User: The target is 3-phosphoglycerate kinase from Gammaproteobacteria, possibly just one domain, and the binder is a nanobody. Where do they meet?

Target sequence: MKLWSWLMLLIFTSCANTYGDFLPIDLDGNYRDVGIRVDASYIGNLAAIELENTSNDLLDCKGVFHSGPEQDVIRRVVLAPGSETLLSAKFFRHVIRLKININCEVSS

Starting nanobody: DVQLQASGGGSVQAGGSLRLSCVASQNISRFLLMGWYRQVPGSQRERVALILGEYIAAAGSVEGRFTISRDNAKNSIYLQMNNLKPEDSAVYYCRAAKTPVYWGQGTQVTVSS

Backbone model:
């Protein structure tokens, strides 16, 4: 009785920390003119940006994630025409205001 | 390649509840971002709720009513939708991303007044 009841009480999935509404992101850089679409988000100490190459060109992209006083996180990717990818950054502290600079150019 | 199968949609009265499920063909513990999006015909897809790593967020319009969760053992993510309103009517899509990004096929939710 007691043992299997405790097993039922111990059956749980990892609960993630819950936050409210999606927060705005300061997103800049030269990527729209070359055909990159973006969708960025951050929750807690994690930041992510989805990149979609809507052009017919192979694109070389650099993303710089900036959060407060912490060191910037730099990510690079080469995107084939029509492809999507995810760039991410993990900070030590919770992100209060995320800034992402994305620059993309035709790869040669 | 990862396939995502969405289910659990249907018709309910306003104030009702539904639970959407999205089952992946692979281990979901590998994905950094998982979530639910919704789309009404003629409109852009909008984010409903996301899991990013160990964190969760939801759109303000559904906060307190919708809860996203995951079960790594069943390779599934869920959206518990409570106190449904007519404006929640949409096709709901699940998404998972690490590299590359994957979408489910969608499941229709209709809420009548």
């Amino acid at each position: 009785m007691k043992l299997w009841s405790w097993l039922m009480l111990l059956i749980f999935t990892s609960c993630a920390n819950t936050y409210g509404d999606f927060l705005p992101i300061d997103l800049d850089g030269n990527y729209r003119d070359v055909g990159i679409r973006v969708d960025a988000s951050y929750i807690g100490n994690l930041a992510a940006i989805e990149l979609e190459n809507t052009s017919n060109d192979l694109l070389d992209c650099k993303g710089v994630f900036h959060s407060g006083p912490e060191q910037d996180v730099i990510r690079r990717v080469v995107l084939a025409p029509g492809s999507e990818t995810l760039l991410s950054a993990k900070f030590f502290r919770h992100v209060i205001r995320l800034k992402i600079n994305i620059n993309c150019e035709v790869s040669s | 390649d990862v396939q995502l199968q969405a289910s659990g949609g249907g018709s309910v009265q306003a104030g009702g509840s539904l639970r959407l499920s999205c089952v992946a063909s692979q281990n979901i513990s590998r994905f950094l971002l998982m979530g639910w999006y919704r789309q009404v015909p003629g409109s852009q897809r909008e984010r409903v709720a996301l899991i990013l790593g160990e964190y969760i967020a939801a759109a303000g319009s559904v906060e307190g009513r919708f809860t996203i969760s995951r079960d790594n053992a069943k390779n599934s993510i869920y959206l518990q939708m409570n106190n449904l309103k007519p404006e929640d009517s949409a096709v709901y899509y699940c998404r998972a991303a690490k590299t590359p990004v994957y979408w489910g096929q969608g499941t229709q939710v209709t809420v009548s007044s």

Expert: The site lies mostly on strands, where the target's hydrophobic I43, L46 and L86 accompany acidic D39, E50 and E84, and a loop adds F22. Numbering is sequential along each chain, with no antibody scheme. All structures and binding effects here are computed, not measured. Each mutant is built on and compared with the best design so far, called the reference.

User: Does K to L at position 98 improve or worsen binding?

Expert: Neither; it is predicted to be neutral. This CDR3 lysine only grazes target L86, and leucine merely brushes target T85 and L86. The reference stays.

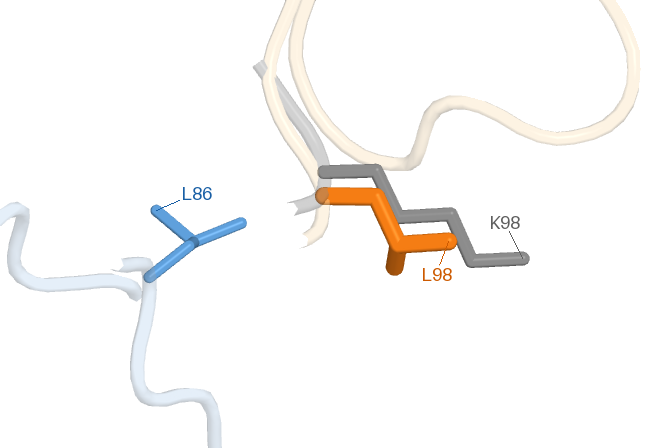
K to L at position 98 near target L86, with the old side chain gray, the new one orange and the target blue. Throughout, dashed lines are the polar contacts of just the one model drawn; only those that persist from model to model count as bonds in the text.

User: Does T to E at position 99 leave binding unchanged?

Expert: Yes, predicted binding is about the same, so threonine stays. Its hydrogen bond from CDR3 to target T85 seems dispensable, as glutamate only skims target V77 and T85.

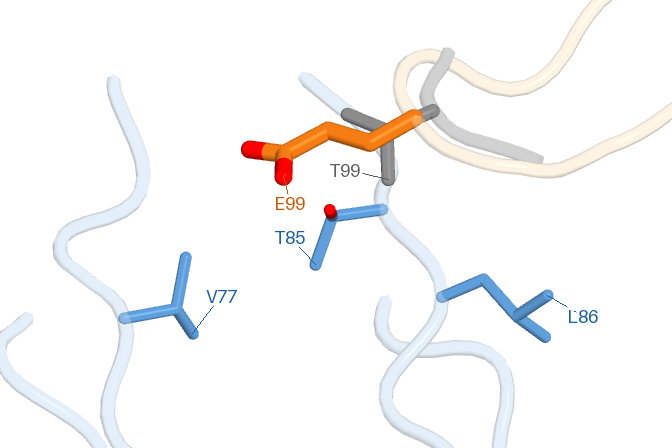
T to E at position 99, with target V77, T85 and L86.

User: Is binding preserved, improved or reduced following L to F at position 32?

Expert: Preserved, in the prediction. This CDR1 leucine rests on target L86. Phenylalanine also reaches target L46 and S88, but brings no clear benefit and is not kept.

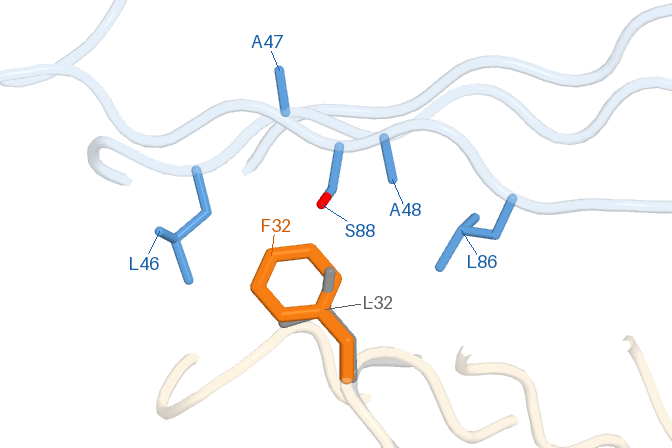
L to F at position 32, with target L46, L86 and S88.

User: Does Y to T at position 55 reduce the binder's hold?

Expert: Yes, the modelled hold is reduced. This CDR2 tyrosine lies against target N17, Y19, I43, G44 and L46 and hydrogen-bonds to N45. Threonine retains only I43, apparently with nothing to offset the loss.

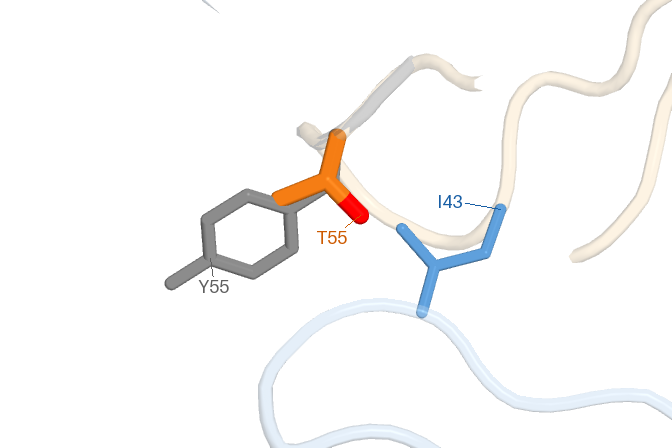
Y to T at position 55 near target I43, with the old binder overlaid on the new pose.

User: Would L to F at position 52 be worth keeping?

Expert: No, predicted binding declines. This CDR2 leucine sits against target Y42, I43, L46 and A47, and phenylalanine trades Y42 for A48. Target Y19 also exchanges binder Y55 for I56 and A58, suggesting that the ring forces the loop to adjust.

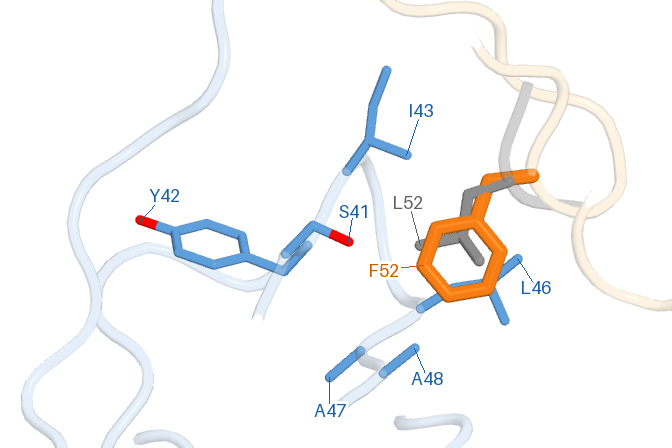
L to F at position 52, with target Y42, I43, L46 and A48.

User: Do G to T at position 53 and Y to K at position 55 together improve or worsen binding?

Expert: They are predicted to worsen it. In the reference, binder G53 grazes target L46 and binder Y55 makes broad contact. The mutant cannot be placed reliably, so its contacts are unknown, and neither substitution can be blamed alone.

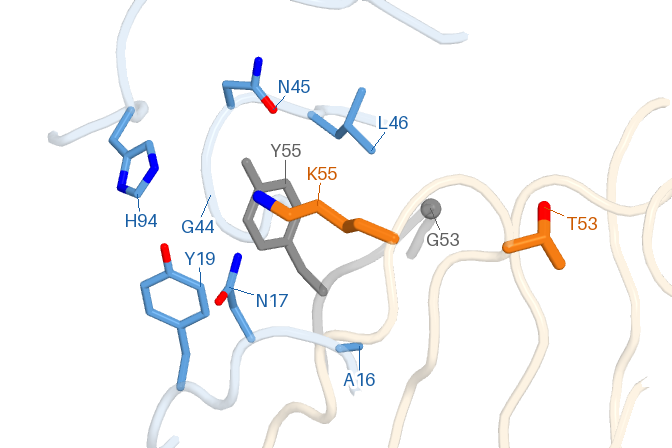
G to T at position 53 and Y to K at position 55, overlaid on the earlier pose, with target Y19, N45 and L46.

User: Does A to S at position 58 leave binding unchanged?

Expert: No, predicted binding goes up, and this mutant becomes the reference. Both versions of this CDR2 residue only skim target Y19 through F22, so the contacts do not explain the gain.

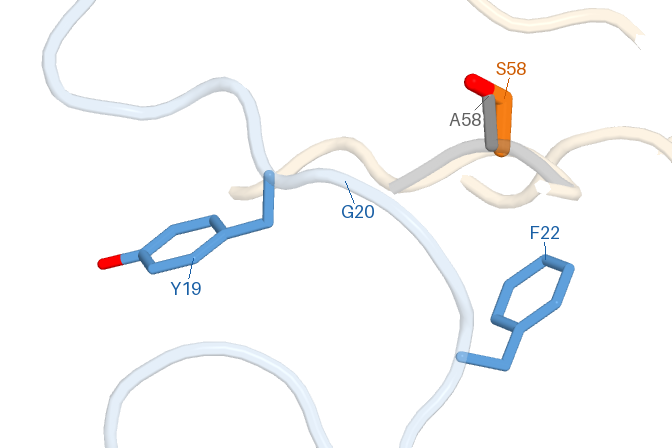
A to S at position 58, with target Y19, G20 and F22.

User: Is binding preserved, improved or reduced following Y to G at position 55 plus P to N at position 100?

Expert: Greatly improved, by prediction, and both join the reference. Glycine gives up tyrosine's contacts and just brushes target I43. In CDR3, proline rests on target L86, whereas asparagine has no stable partner.

Elsewhere, binder I56 loses a backbone hydrogen bond to target N17, but binder L52 reaches target A48, and framework R47 gains packing against target D39 and a salt bridge to E50. Adding glycine and removing proline may free the loops to settle better, though neither substitution is tested alone.

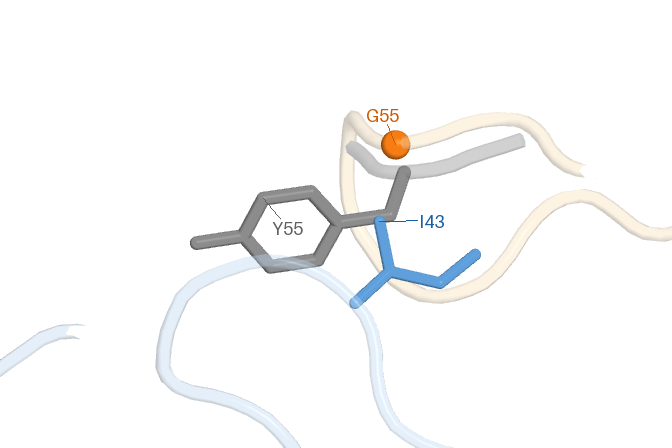
Y to G at position 55 near target I43, with the old binder overlaid on the new pose.

User: Does L to K at position 52 loosen the binder's hold?

Expert: Yes, the predicted hold weakens. Leucine's contacts around target I43 and L46 give way to a salt bridge with target D39, and the binder sits differently. A charge probably suits that hydrophobic patch poorly.

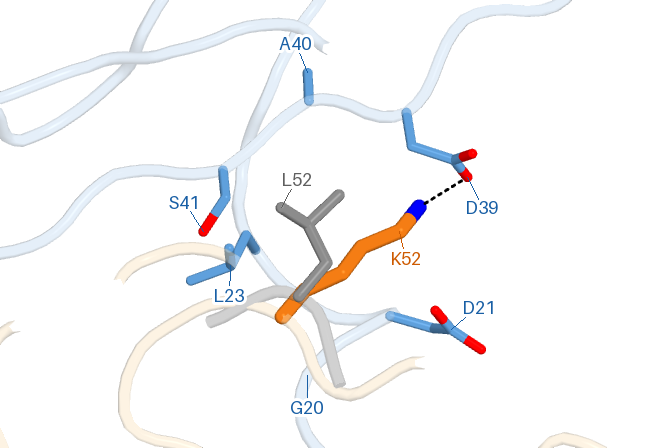
L to K at position 52 near target D21, D39 and S41, with the old binder overlaid on the new pose.

User: Would V to N at position 101 be worth adopting?

Expert: No, computed binding declines. This CDR3 valine presses against target E84 and T85, which asparagine hardly reaches. Binder T99 also loses backbone hydrogen bonds to target T85 and L86, so valine may steady the loop along that strand.

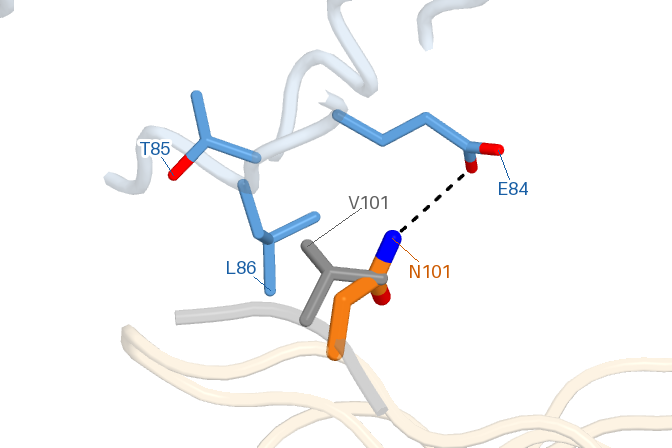
V to N at position 101, with target E84, T85 and L86.

User: On the current reference, does L to F at position 52 improve or worsen binding?

Expert: It worsens predicted binding greatly. Phenylalanine keeps leucine's partners and adds target S41, but binder A59 comes away from target F22. The ring may be too bulky to let the rest of CDR2 sit well.

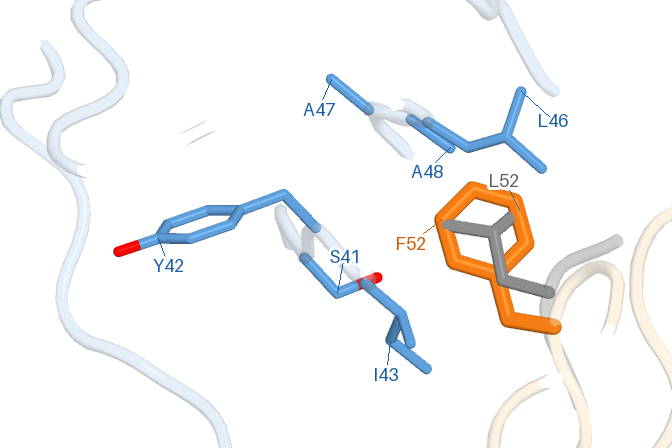
L to F at position 52, with target S41, Y42, I43 and L46.

User: Does A to L at position 57 leave binding unchanged?

Expert: No, predicted binding rises, making this the reference. Leucine keeps alanine's contacts with target F22 and I43 and adds G20, plausibly filling spare hydrophobic room beside CDR2. Binder L32, Y37 and L52 also gain contact with target L46, E50 and S41, respectively.

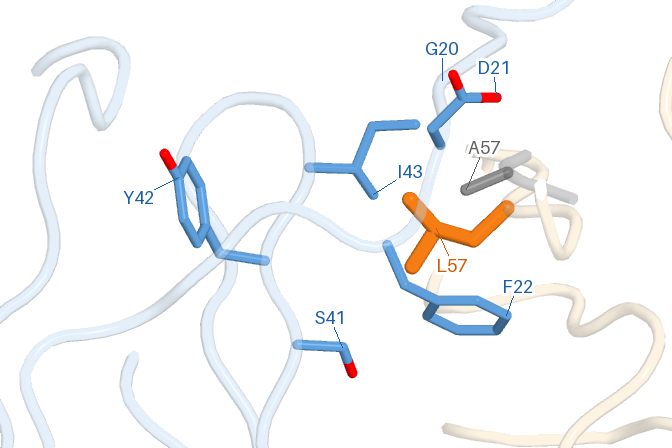
A to L at position 57, with target G20, F22 and I43.

User: Is binding preserved, improved or reduced following L to Y at position 32 and A to I at position 97?

Expert: Sharply reduced, in the prediction. Leucine lies against target L46 and L86, while tyrosine only grazes L86. Binder position 97 meets target L86 either way, and binder R95 loses packing against target E50. Two larger side chains may crowd this area, but their effects cannot be separated.

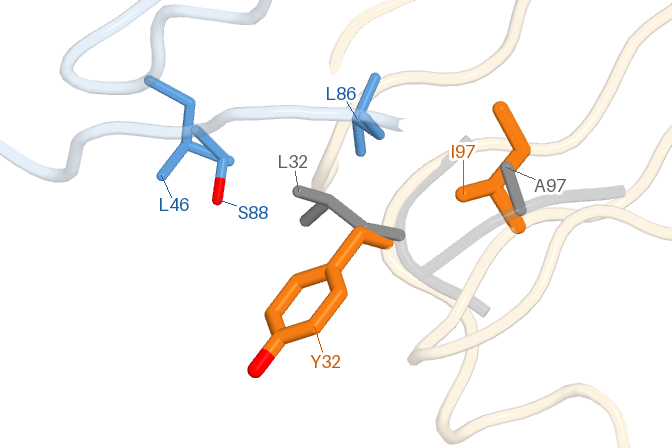
L to Y at position 32 and A to I at position 97, with target L46, L86 and S88.

User: Does L to Y at position 57 reduce the binder's hold?

Expert: Yes, the modelled hold is far weaker. Leucine's packing gives way to glancing contact with target D21, F22 and I43, and binder R47 and L50 both lose target F22. Tyrosine probably overfills the space that leucine fits.

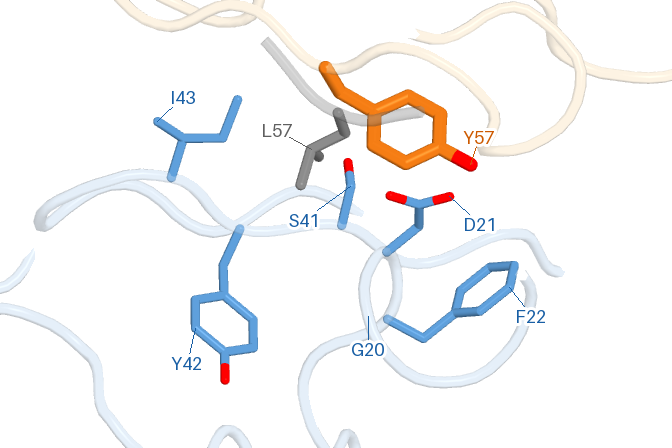
L to Y at position 57, with target D21, F22 and I43.

User: Would L to E at position 52 with R to A at position 95 be worth keeping?

Expert: No, predicted binding falls steeply, and no reliable placement emerges. Glutamate puts a charge where leucine meets the hydrophobic patch, while alanine cannot form the CDR3 arginine's salt bridges to target E50 and E84. Either or both could be responsible.

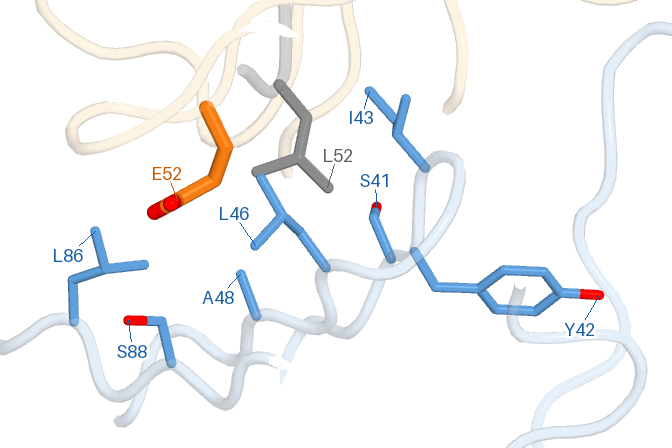
L to E at position 52, with target Y42, I43, L46 and A48.

User: Does V to Y at position 101 improve or worsen binding?

Expert: It is predicted to worsen it. Tyrosine keeps valine's contacts with target E84 and T85, adds L86 and hydrogen-bonds to E50. However, binder R95 stops packing against target E50, so the ring may intrude on its neighbour.

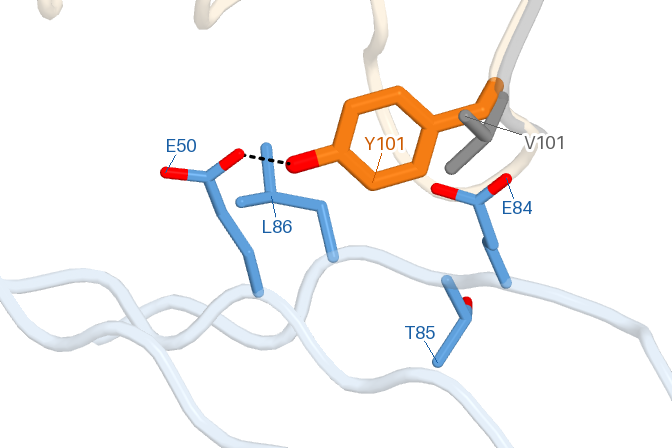
V to Y at position 101, with target E50, E84, T85 and L86.

User: Does I to T at position 56 leave binding unchanged?

Expert: Yes, computed binding is about level, and isoleucine stays. It leans on target Y19 and makes backbone hydrogen bonds with target T18 and G20. Threonine makes only light contact, but a new backbone bond from binder S58 to target F22 may compensate.

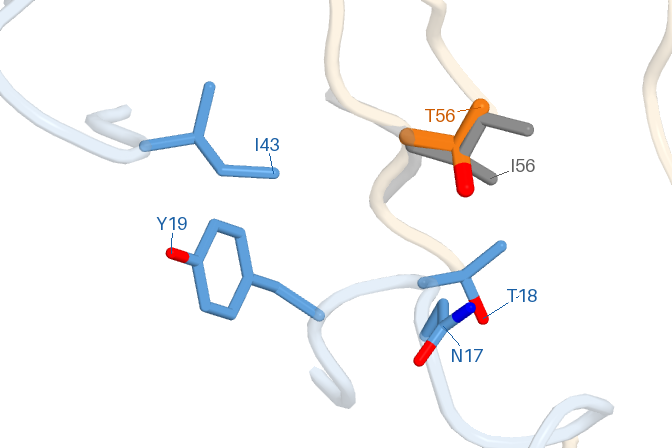
I to T at position 56, with target T18, Y19 and I43.

User: Is binding preserved, improved or reduced following R to Y at position 95?

Expert: Preserved, by prediction, and the reference stands. Arginine's salt bridges with target E50 and E84 are replaced by a hydrogen bond to E50, while packing there persists. A positive charge therefore seems optional here.

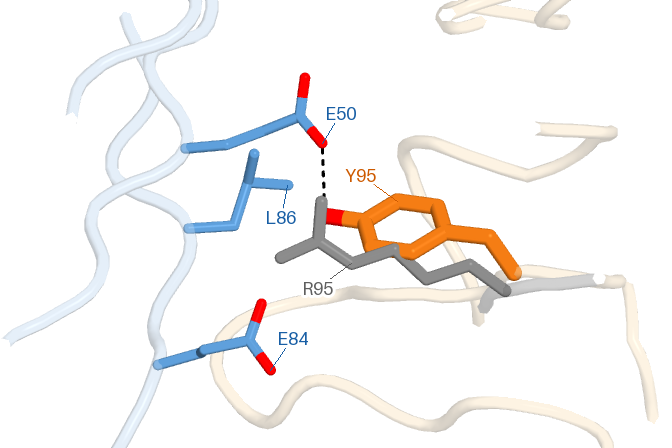
R to Y at position 95, with target E50, E84 and L86.

User: Does K to Y at position 98 weaken the binder's hold?

Expert: No, the predicted hold is essentially unaffected, and lysine stays. Both side chains only brush target L86, suggesting that this position contributes little.

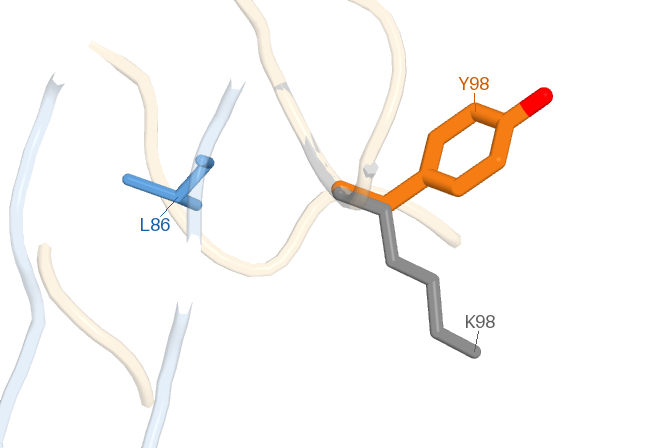
K to Y at position 98, with target L86.

User: Which design is best overall?

Expert: The one carrying Y to G at position 55, A to L at position 57, A to S at position 58 and P to N at position 100. It is predicted to bind far better than the start, with a confidently modelled interface.

Final nanobody: DVQLQASGGGSVQAGGSLRLSCVASQNISRFLLMGWYRQVPGSQRERVALILGEGILSAGSVEGRFTISRDNAKNSIYLQMNNLKPEDSAVYYCRAAKTNVYWGQGTQVTVSS

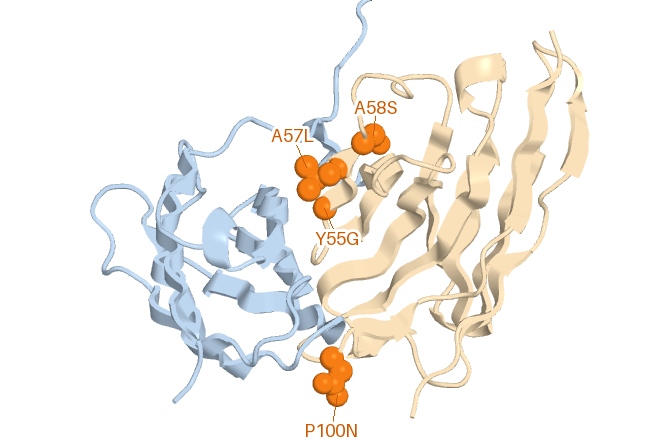
The whole final complex, with the target pale blue, the binder pale orange and side chains that differ from the start as orange spheres.

User: What does this target want from a binder?

Expert: The predictions favor medium-sized aliphatic side chains in CDR2: leucine at 52 against target I43 and L46, and leucine at 57 against target F22 and I43. Alongside them, the backbone at binder positions 56 and 58 pairs with the target strand around G20. Serine is favored at 58, as are glycine at 55 and asparagine at 100 taken together.

Binder L32, L33 and A97 cover target L86, and compact valine at 101 suits target E84 and T85. Binder Y37, R47 and R95 give target E50 polar partners, although tyrosine serves about as well at 95. Positions 56, 98 and 99 tolerate the substitutions tried.

The predictions argue against lysine or phenylalanine at 52, threonine at 55, tyrosine at 57, asparagine or tyrosine at 101, and tyrosine at 32 combined with isoleucine at 97. They favor a side chain that fits among its neighbours over one that simply touches more of the target.